This nanobody is modelled against an acylphosphatase from Leptospiraceae, one of a family of small enzymes that hydrolyse acyl phosphates. Every structure and every binding outcome described here comes from a structure prediction model, not from an experiment. Residues are numbered sequentially along each chain, not by an antibody scheme.

Target sequence: MDSASPQISSLRIVVHGRVQGVGFRQFTAGKARQYRIRGQVRNMPDGTVECIALADEATMKRFLADLQKGPLFSRVDRVITEKIQATEVPDFRIVY

Starting nanobody sequence: QVQLVESGGGLVQAGDSLRLSCAASGRTFSLYGYGWFRQALGKEREFVAVISWDGKDTYYTDSVKGRFTISRDNAKNTVYLQMNSLKPEDTAVYYCARDSIPPTGERRTKNSRIYWGQGTQVTVSS

Structure prediction before any mutation:
Amino acid sequence: MDSASPQISSLRIVVHGRVQGVGFRQFTAGKARQYRIRGQVRNMPDGTVECIALADEATMKRFLADLQKGPLFSRVDRVITEKIQATEVPDFRIVY
Amino acid sequence: QVQLVESGGGLVQAGDSLRLSCAASGRTFSLYGYGWFRQALGKEREFVAVISWDGKDTYYTDSVKGRFTISRDNAKNTVYLQMNSLKPEDTAVYYCARDSIPPTGERRTKNSRIYWGQGTQVTVSS
């Protein structure tokens, strides 16, 4: 029975595949706002999409499942996560 | 195989509106999501707008949000892009595209492909 208290964890999420130029950042931001996840998403020079997300464990699981599916026209090949210490932010933003 | 035919492009002035149409062949229109992409001279093709098979999910690139609206009419097998408040930077060839898989099943794989129309030119003069 380890029902953890809902506490916020921070993940760095890196999405590989056909993920740039297909609306992935906008899709990610839409899901994050739906779940009230704070953080950011950006395109990386290596063709990946990086997302920093602050959420409880249950919310994070749902969010990651959505990112694995991706939006229309995307192909998600791999999602890599890393637990990080991230500065709290008030909302979710697309960073350019 | 699906054929996608765009129409409605043309030369307009900044501030004008245009409505693009994408007629899709075949009996499977309602099973798929669709999108509009654009390619300006000397640039890579970029995402403009997408709409899910049931029309409930739409996404737009930031530069067109609030000005462009994607929609679909399953009775006419047609996807539309309503483009308001056009700017010179909207000048491009606009392509209709169909997603490679229906919404209910499979993850996209490396063998998944996107079906593209031939494009329609939109030119916005200042």

The starting design sits on a target loop running from G70 to S74, with L72 and F73 at its centre. F73 takes most of the contact: the binder's F37, V50, A97, D99 and I114 all pack against it, and V50 and D99 reach L72 as well. To one side, framework F47 lies on the target's V22, G23 and Q26, while Y59 in CDR2 covers F27. To the other, CDR3 residues R108 and K110 lie against the target's R75, and the R108 side chain also hydrogen-bonds to the backbone of S74. At the edge, the binder's D62 hydrogen-bonds to Y96, and its K65 sits close to R33, a pairing of like charges. The target surface here is greasy in the middle and rich in positive charge around it, with R18, R33, K69 and R75 all nearby.

## Variant 1: D99S/K110A

Both edits fall in CDR3, and together they are predicted to be harmless: affinity comes out about level with the starting design, which remains the template. S99 still packs on the target's L72 and F73, as D99 did. A110 loses the lysine's contact with R75, and R108 lets go of S74 and R75, while the backbone of S112 picks up a hydrogen bond to R18. Losing K110 may cost little because lysine and the target's R75 carry the same charge.

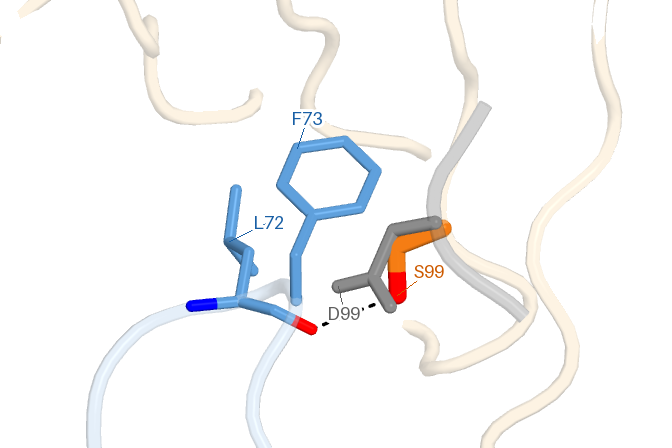
Close-up of D99S beside target residues L72 and F73, with the old side chain in gray, the new one in orange and the target's residues in blue. Only one of the repeated predictions is pictured each time, with dashes for its possible hydrogen bonds; the discussion ignores those that don't recur across predictions.

## Variant 2: Y34M/R107I/T109Y

With one edit in CDR1 and two in CDR3, this variant scores below the template in predicted affinity, and the template stands. M34 keeps the light touch on L72 and F73 that Y34 had. I107 gives up R107's slight contact with the target's Q68 and V76, and Y109 no longer brushes R75. R108 again loses S74 and R75, but it did so in the previous variant without a predicted penalty, so that loss alone is a poor explanation. The contacts leave the drop largely unexplained.

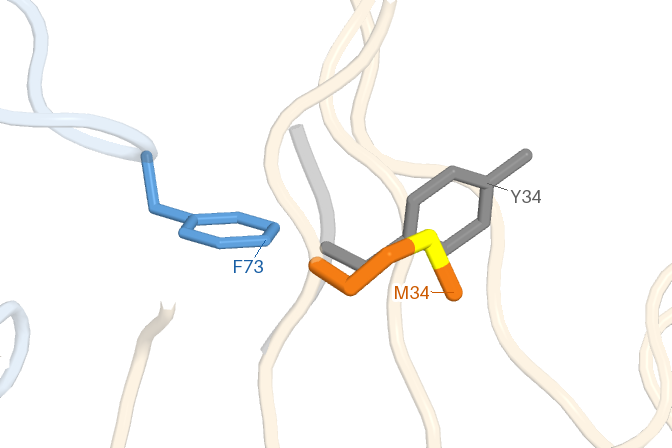
Close-up of Y34M beside target residue F73.

## Variant 3: R107L/T109Y/I114E

All three edits are in CDR3, and predicted affinity falls by a large margin. The model no longer places the binder with any confidence, so there are no new contacts to read, and the template is unchanged. In the template, I114 packs on the target's F73, while R107 and T109 make only slight contacts. A plausible reason is that I114E puts a charged side chain where a greasy one met an aromatic ring, though the three edits are not separated here.

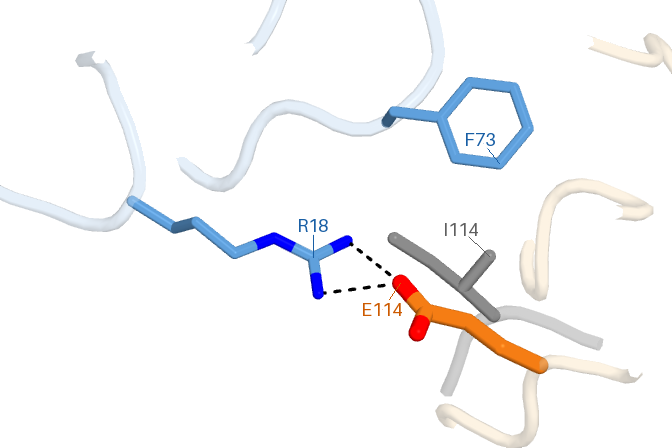
Close-up of I114E beside target residues R18 and F73.

## Variant 4: S52Y/I101R/R107K

This variant combines one CDR2 edit with two in CDR3. Its predicted affinity is higher, and it becomes the new template. S52 had only grazed the target's L72; Y52 packs on it, and its side chain hydrogen-bonds to the L72 backbone. I101 had touched nothing, whereas the R101 side chain hydrogen-bonds to the backbone of K69 and P71. Neighbouring W53 now packs on L72 too, and K107 gives up the slight contacts of R107. The likely gain is that two larger, polar side chains reach backbone groups their predecessors did not, but the credit cannot be divided between them.

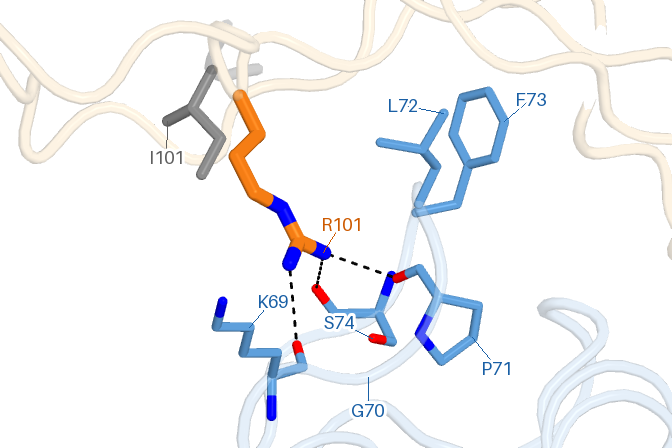
Close-up of I101R beside target residues K69, G70, P71, L72, F73 and S74.

## Variant 5: Y34A/A97P/D99K

Here one edit is in CDR1 and two are in CDR3. The variant is predicted to bind about as well as the template, which is kept. A34 still lightly touches the target's L72 and F73, and P97 packs on F73 just as A97 did. D99 had been hydrogen-bonding to the F73 backbone; K99 bonds to the L72 backbone instead and stays packed on F73. Some contacts thin out nearby: V50 leaves F73, W53 leaves L72, and R101 loses its bond to K69. One inference is that position 99 can swap charge without penalty because its partners are backbone groups and a greasy surface, not a charged side chain.

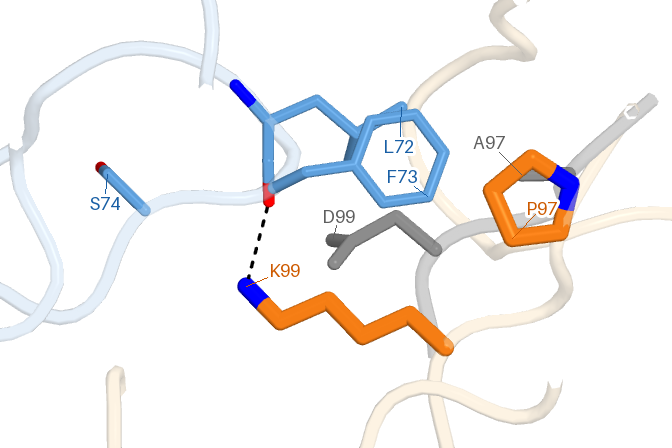
Close-up of D99K and A97P beside target residues L72, F73 and S74.

## Variant 6: Y59N/D99G

One edit is in CDR2 and the other in CDR3, and the pair is predicted to be helpful, so the template now carries N59 and G99. Y59 had packed on the target's Q26 and F27. N59 gives up F27 but stays on Q26 and adds a side-chain hydrogen bond to its backbone. G99 barely reaches L72 and F73, and R101 loses its bonds to K69 and P71, while the S112 backbone gains one to R18. The polar amide of N59 is a reasonable source of the gain, but D99G came with it and may contribute.

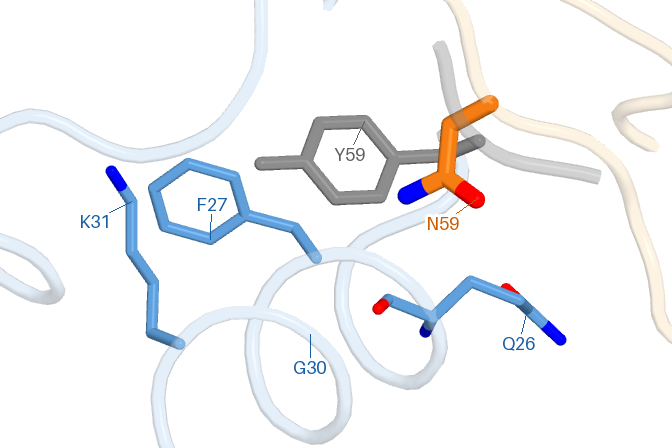
Close-up of Y59N beside target residues Q26, F27, G30 and K31.

## Variant 7: G99S/R108E/K110S

These three CDR3 edits leave predicted affinity essentially where it was, and the template does not change. On paper the contacts improve. S99 hydrogen-bonds to the L72 backbone and packs on L72 and F73, and R101 bonds to the backbone of K69, G70 and P71. R108 had bonded to the K69 backbone and packed on that residue; E108 packs on R75 instead, perhaps drawn by the opposite charge. S110 touches R75 as faintly as K110 did. A longer list of contacts does not guarantee a better prediction.

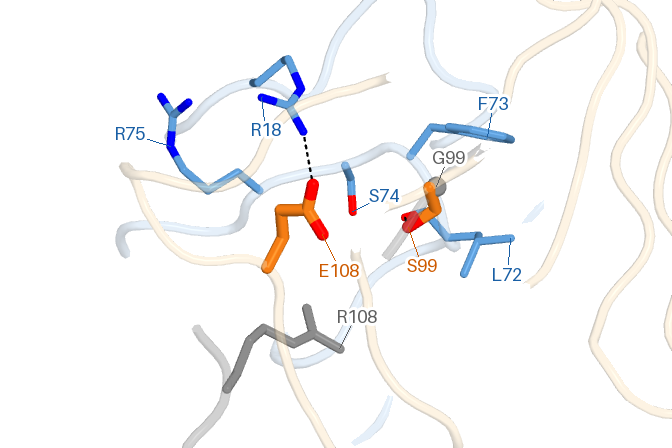
Close-up of R108E and G99S beside target residues R18, L72, F73, S74 and R75, with the old binder laid onto the new pose.

## Variant 8: Y34I/Y52I/N59S

With one edit in CDR1 and two in CDR2, this variant scores far below the template in predicted affinity and is not carried forward. I34 keeps the same light touch on the target's L72 and F73. I52, however, loses both the packing on L72 and the hydrogen bond to its backbone, and S59 barely touches Q26, where N59 had packed and bonded. V50 also loses L72. Isoleucine has no polar group to replace tyrosine's hydroxyl, and serine is shorter than asparagine, which probably explains the lost contacts.

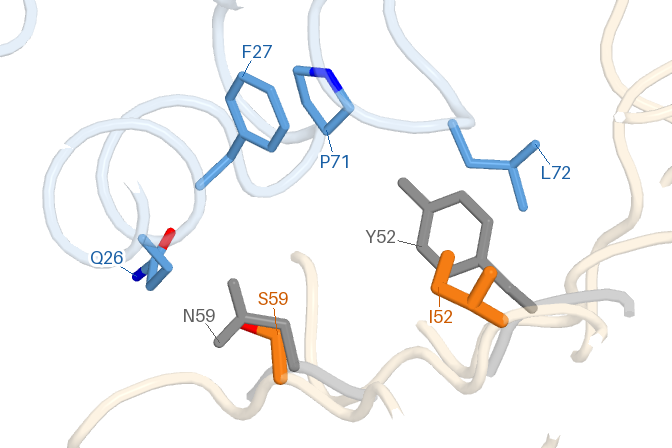
Close-up of N59S and Y52I beside target residues Q26, F27, P71 and L72.

## Variant 9: K107Y/K110V/S112T

The three edits all lie in CDR3. Predicted affinity rises, and the template takes on all of them. K107 had no steady contact, while Y107 packs on the target's K69. V110 drops K110's faint touch on R75. T112 keeps the backbone hydrogen bond to R18 that S112 made and adds packing on R75. Threonine's extra methyl group may account for that added packing, but the variant does not show which edit matters most.

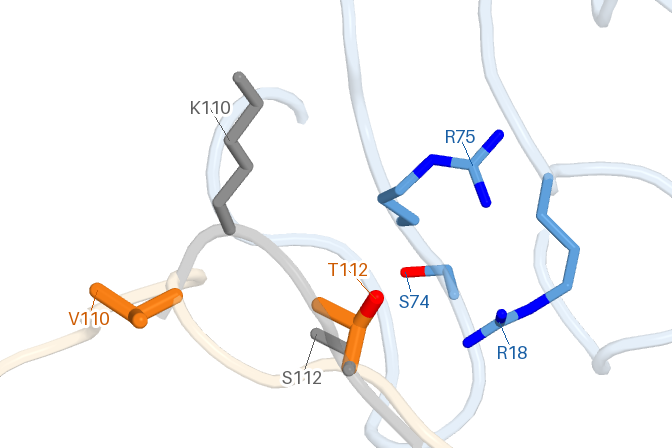
Close-up of S112T and K110V beside target residues R18, S74 and R75.

## Variant 10: Y34F/I114V

One edit in CDR1 and one in CDR3 give a variant whose predicted affinity is lower, so the template holds. F34 touches the target's L72 and F73 as lightly as Y34 does. V114 still packs on F73 but loses the contact I114 made with R18. Valine is smaller than isoleucine, which fits the lost contact, though Y34F may share in the drop.

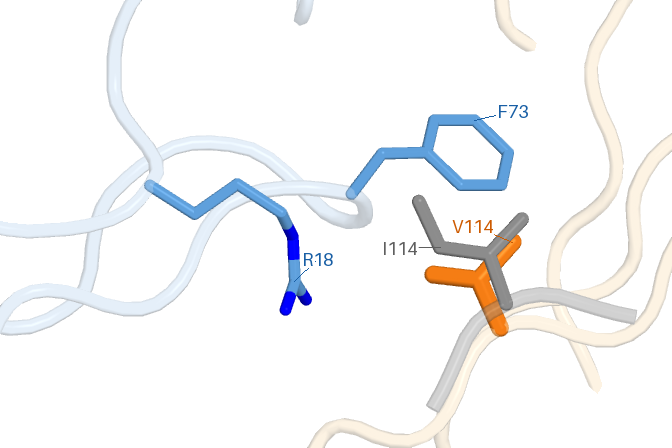
Close-up of I114V beside target residues R18 and F73.

## Variant 11: R98P/G99Q/T112S

Again all the edits are in CDR3, and this time they are predicted to be strongly harmful; the template stays. P98 touches the target's F73 only slightly, as R98 did, and Q99 gains packing on L72. S112, the residue an earlier template carried, keeps the backbone bond to R18 but loses T112's packing on R75. The binder also shifts on the target. These contact changes are too small to explain so large a fall.

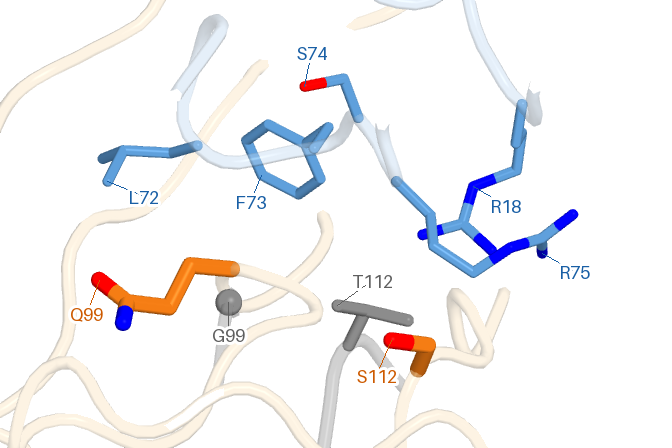
Close-up of T112S and G99Q beside target residues R18, L72, F73, S74 and R75.

## Variant 12: N59Y/R98M/R101F

This variant returns position 59 to its original tyrosine and changes two CDR3 residues. It scores below the template in predicted affinity and is set aside. Y59 packs on the target's Q26 and F27 but lacks N59's hydrogen bond to the Q26 backbone. M98 touches F73 as slightly as R98. F101 loses everything R101 held: hydrogen bonds to the backbone of K69, G70 and P71, and packing on L72. Phenylalanine's side chain cannot hydrogen-bond in arginine's place, which probably contributes.

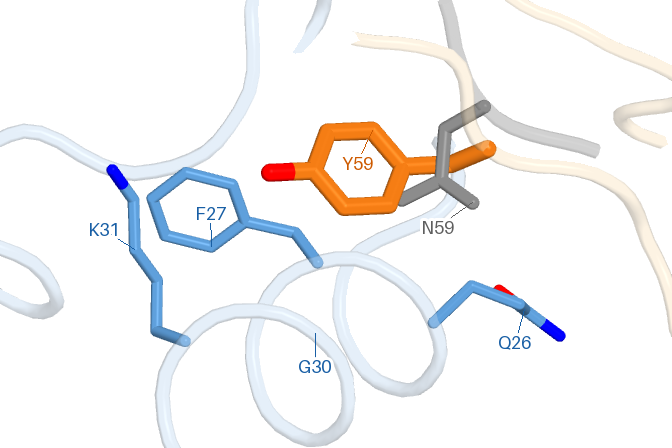
Close-up of N59Y beside target residues Q26, F27, G30 and K31.

## Variant 13: Y52D/N59L/T112E

Two CDR2 edits and one in CDR3 bring predicted affinity down, and the template is retained. D52 makes no steady contact, losing Y52's packing on the target's L72 and the bond to its backbone. L59 packs on G23, Q26 and F27, more residues than N59 reached, but without the hydrogen bond to Q26. E112 loses both R18 and R75 despite its opposite charge, and I114 comes away from R18. Aspartate is probably too small and too polar to stand in for tyrosine against L72.

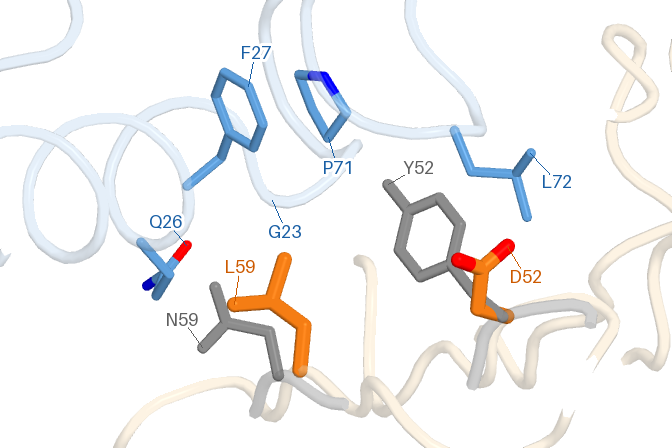
Close-up of N59L and Y52D beside target residues G23, Q26, F27, P71 and L72.

## Variant 14: Y34S/G35F

Both edits are in CDR1, and predicted affinity drops sharply. The model cannot settle on a placement, and the template is untouched. In the template, Y34 and G35 each make only light contact with the target's F73. Since Y34A was harmless in an earlier combination, suspicion falls on G35F, which puts a bulky ring where there was no side chain, but the pair is never split.

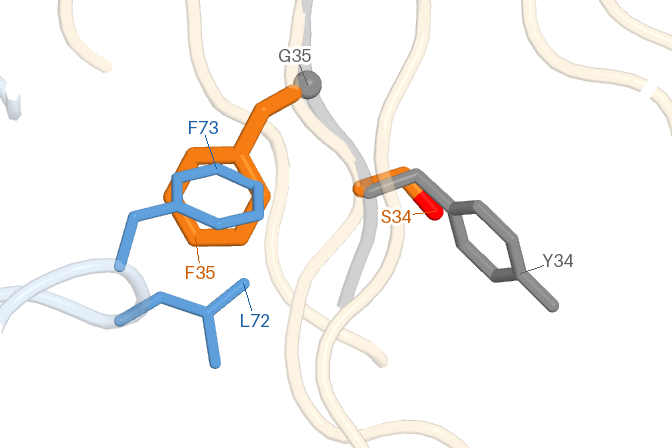
Close-up of G35F and Y34S beside target residues L72 and F73, with the variant laid onto the earlier design's pose.

## Variant 15: V50I/Y107D/I114W

One CDR2 edit and two in CDR3 are together predicted to be severely harmful, so the template carries on. I50 still packs on the target's L72 and F73, and W114 still packs on R18 and F73. Only D107 loses its contact, the packing of Y107 on K69. Tryptophan is much larger than isoleucine and may crowd position 114, but the contacts do not show this, and they do not explain the size of the fall.

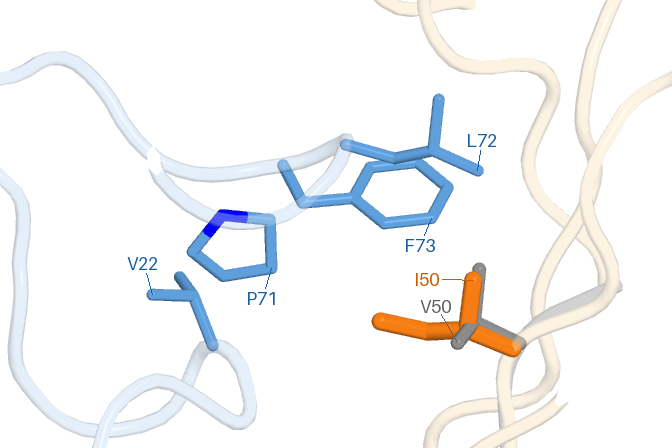
Close-up of V50I beside target residues V22, P71, L72 and F73.

## Variant 16: G35W/Y52L/N59H

With one edit in CDR1 and two in CDR2, this variant lands far below the template in predicted affinity, and the model finds no dependable placement. The template therefore remains. At stake were the bonds and packing of Y52 on the target's L72 and of N59 on Q26, along with G35's light touch on F73. Leucine cannot offer tyrosine's hydrogen bond, and tryptophan is far bulkier than glycine; either could contribute.

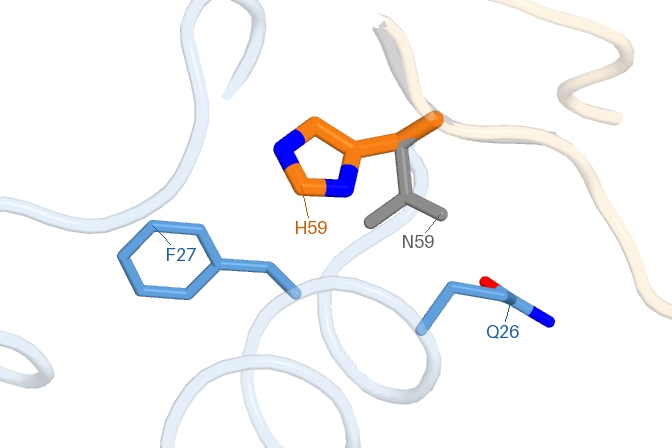
Close-up of N59H beside target residues Q26 and F27, with the variant laid onto the earlier design's pose.

## The final design

The best design is the template set by variant 9. It differs from the start by S52Y, Y59N, D99G, I101R, R107Y, K110V and S112T, and its predicted affinity is far higher than the starting design's.

Final nanobody sequence: QVQLVESGGGLVQAGDSLRLSCAASGRTFSLYGYGWFRQALGKEREFVAVIYWDGKDTNYTDSVKGRFTISRDNAKNTVYLQMNSLKPEDTAVYYCARGSRPPTGEYRTVNTRIYWGQGTQVTVSS

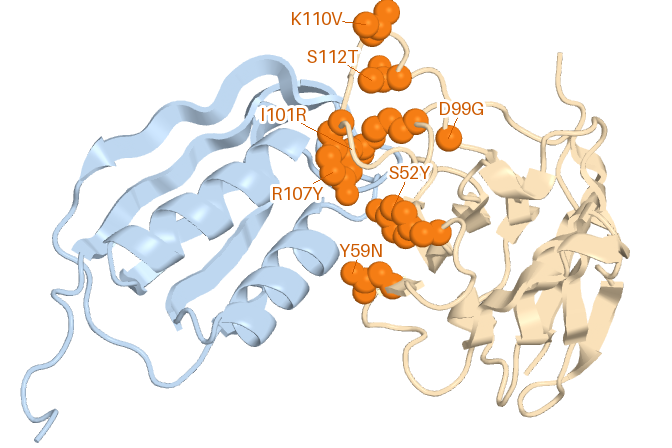
The whole final complex, with the target in pale blue, the binder in pale orange and the side chains that differ from the start shown as orange spheres.

## What this target wants from a binder

The predictions favor a greasy centre ringed by side chains that hydrogen-bond to the target's backbone. At the centre, F37, V50, A97 and I114 pack on F73. Position 114 looks demanding: glutamate, valine and tryptophan all appear in variants that fell, so isoleucine is the safest choice.

Around that core, tyrosine at 52 suits L72, and isoleucine, aspartate and leucine there all came with losses. Asparagine at 59 suits Q26; serine, tyrosine, leucine and histidine each appeared in poorer variants. Arginine at 101 suits the backbone of K69 to P71, and phenylalanine there lost every contact. In CDR3, tyrosine at 107 and threonine at 112 are favored beside K69 and R75. Acids at those two positions lost their contacts, even though the target is positively charged there. All these edits were tested in combination, so each preference is likely, not proven.

Positions 99 and 110 are more forgiving, since several side chains there were harmless or came with gains. The clearest things to avoid are a large aromatic at G35, which came with a lost placement both times, and a charge at 114. F37, F47, D62 and K65 were never varied, so their importance is inferred only from the contacts they make.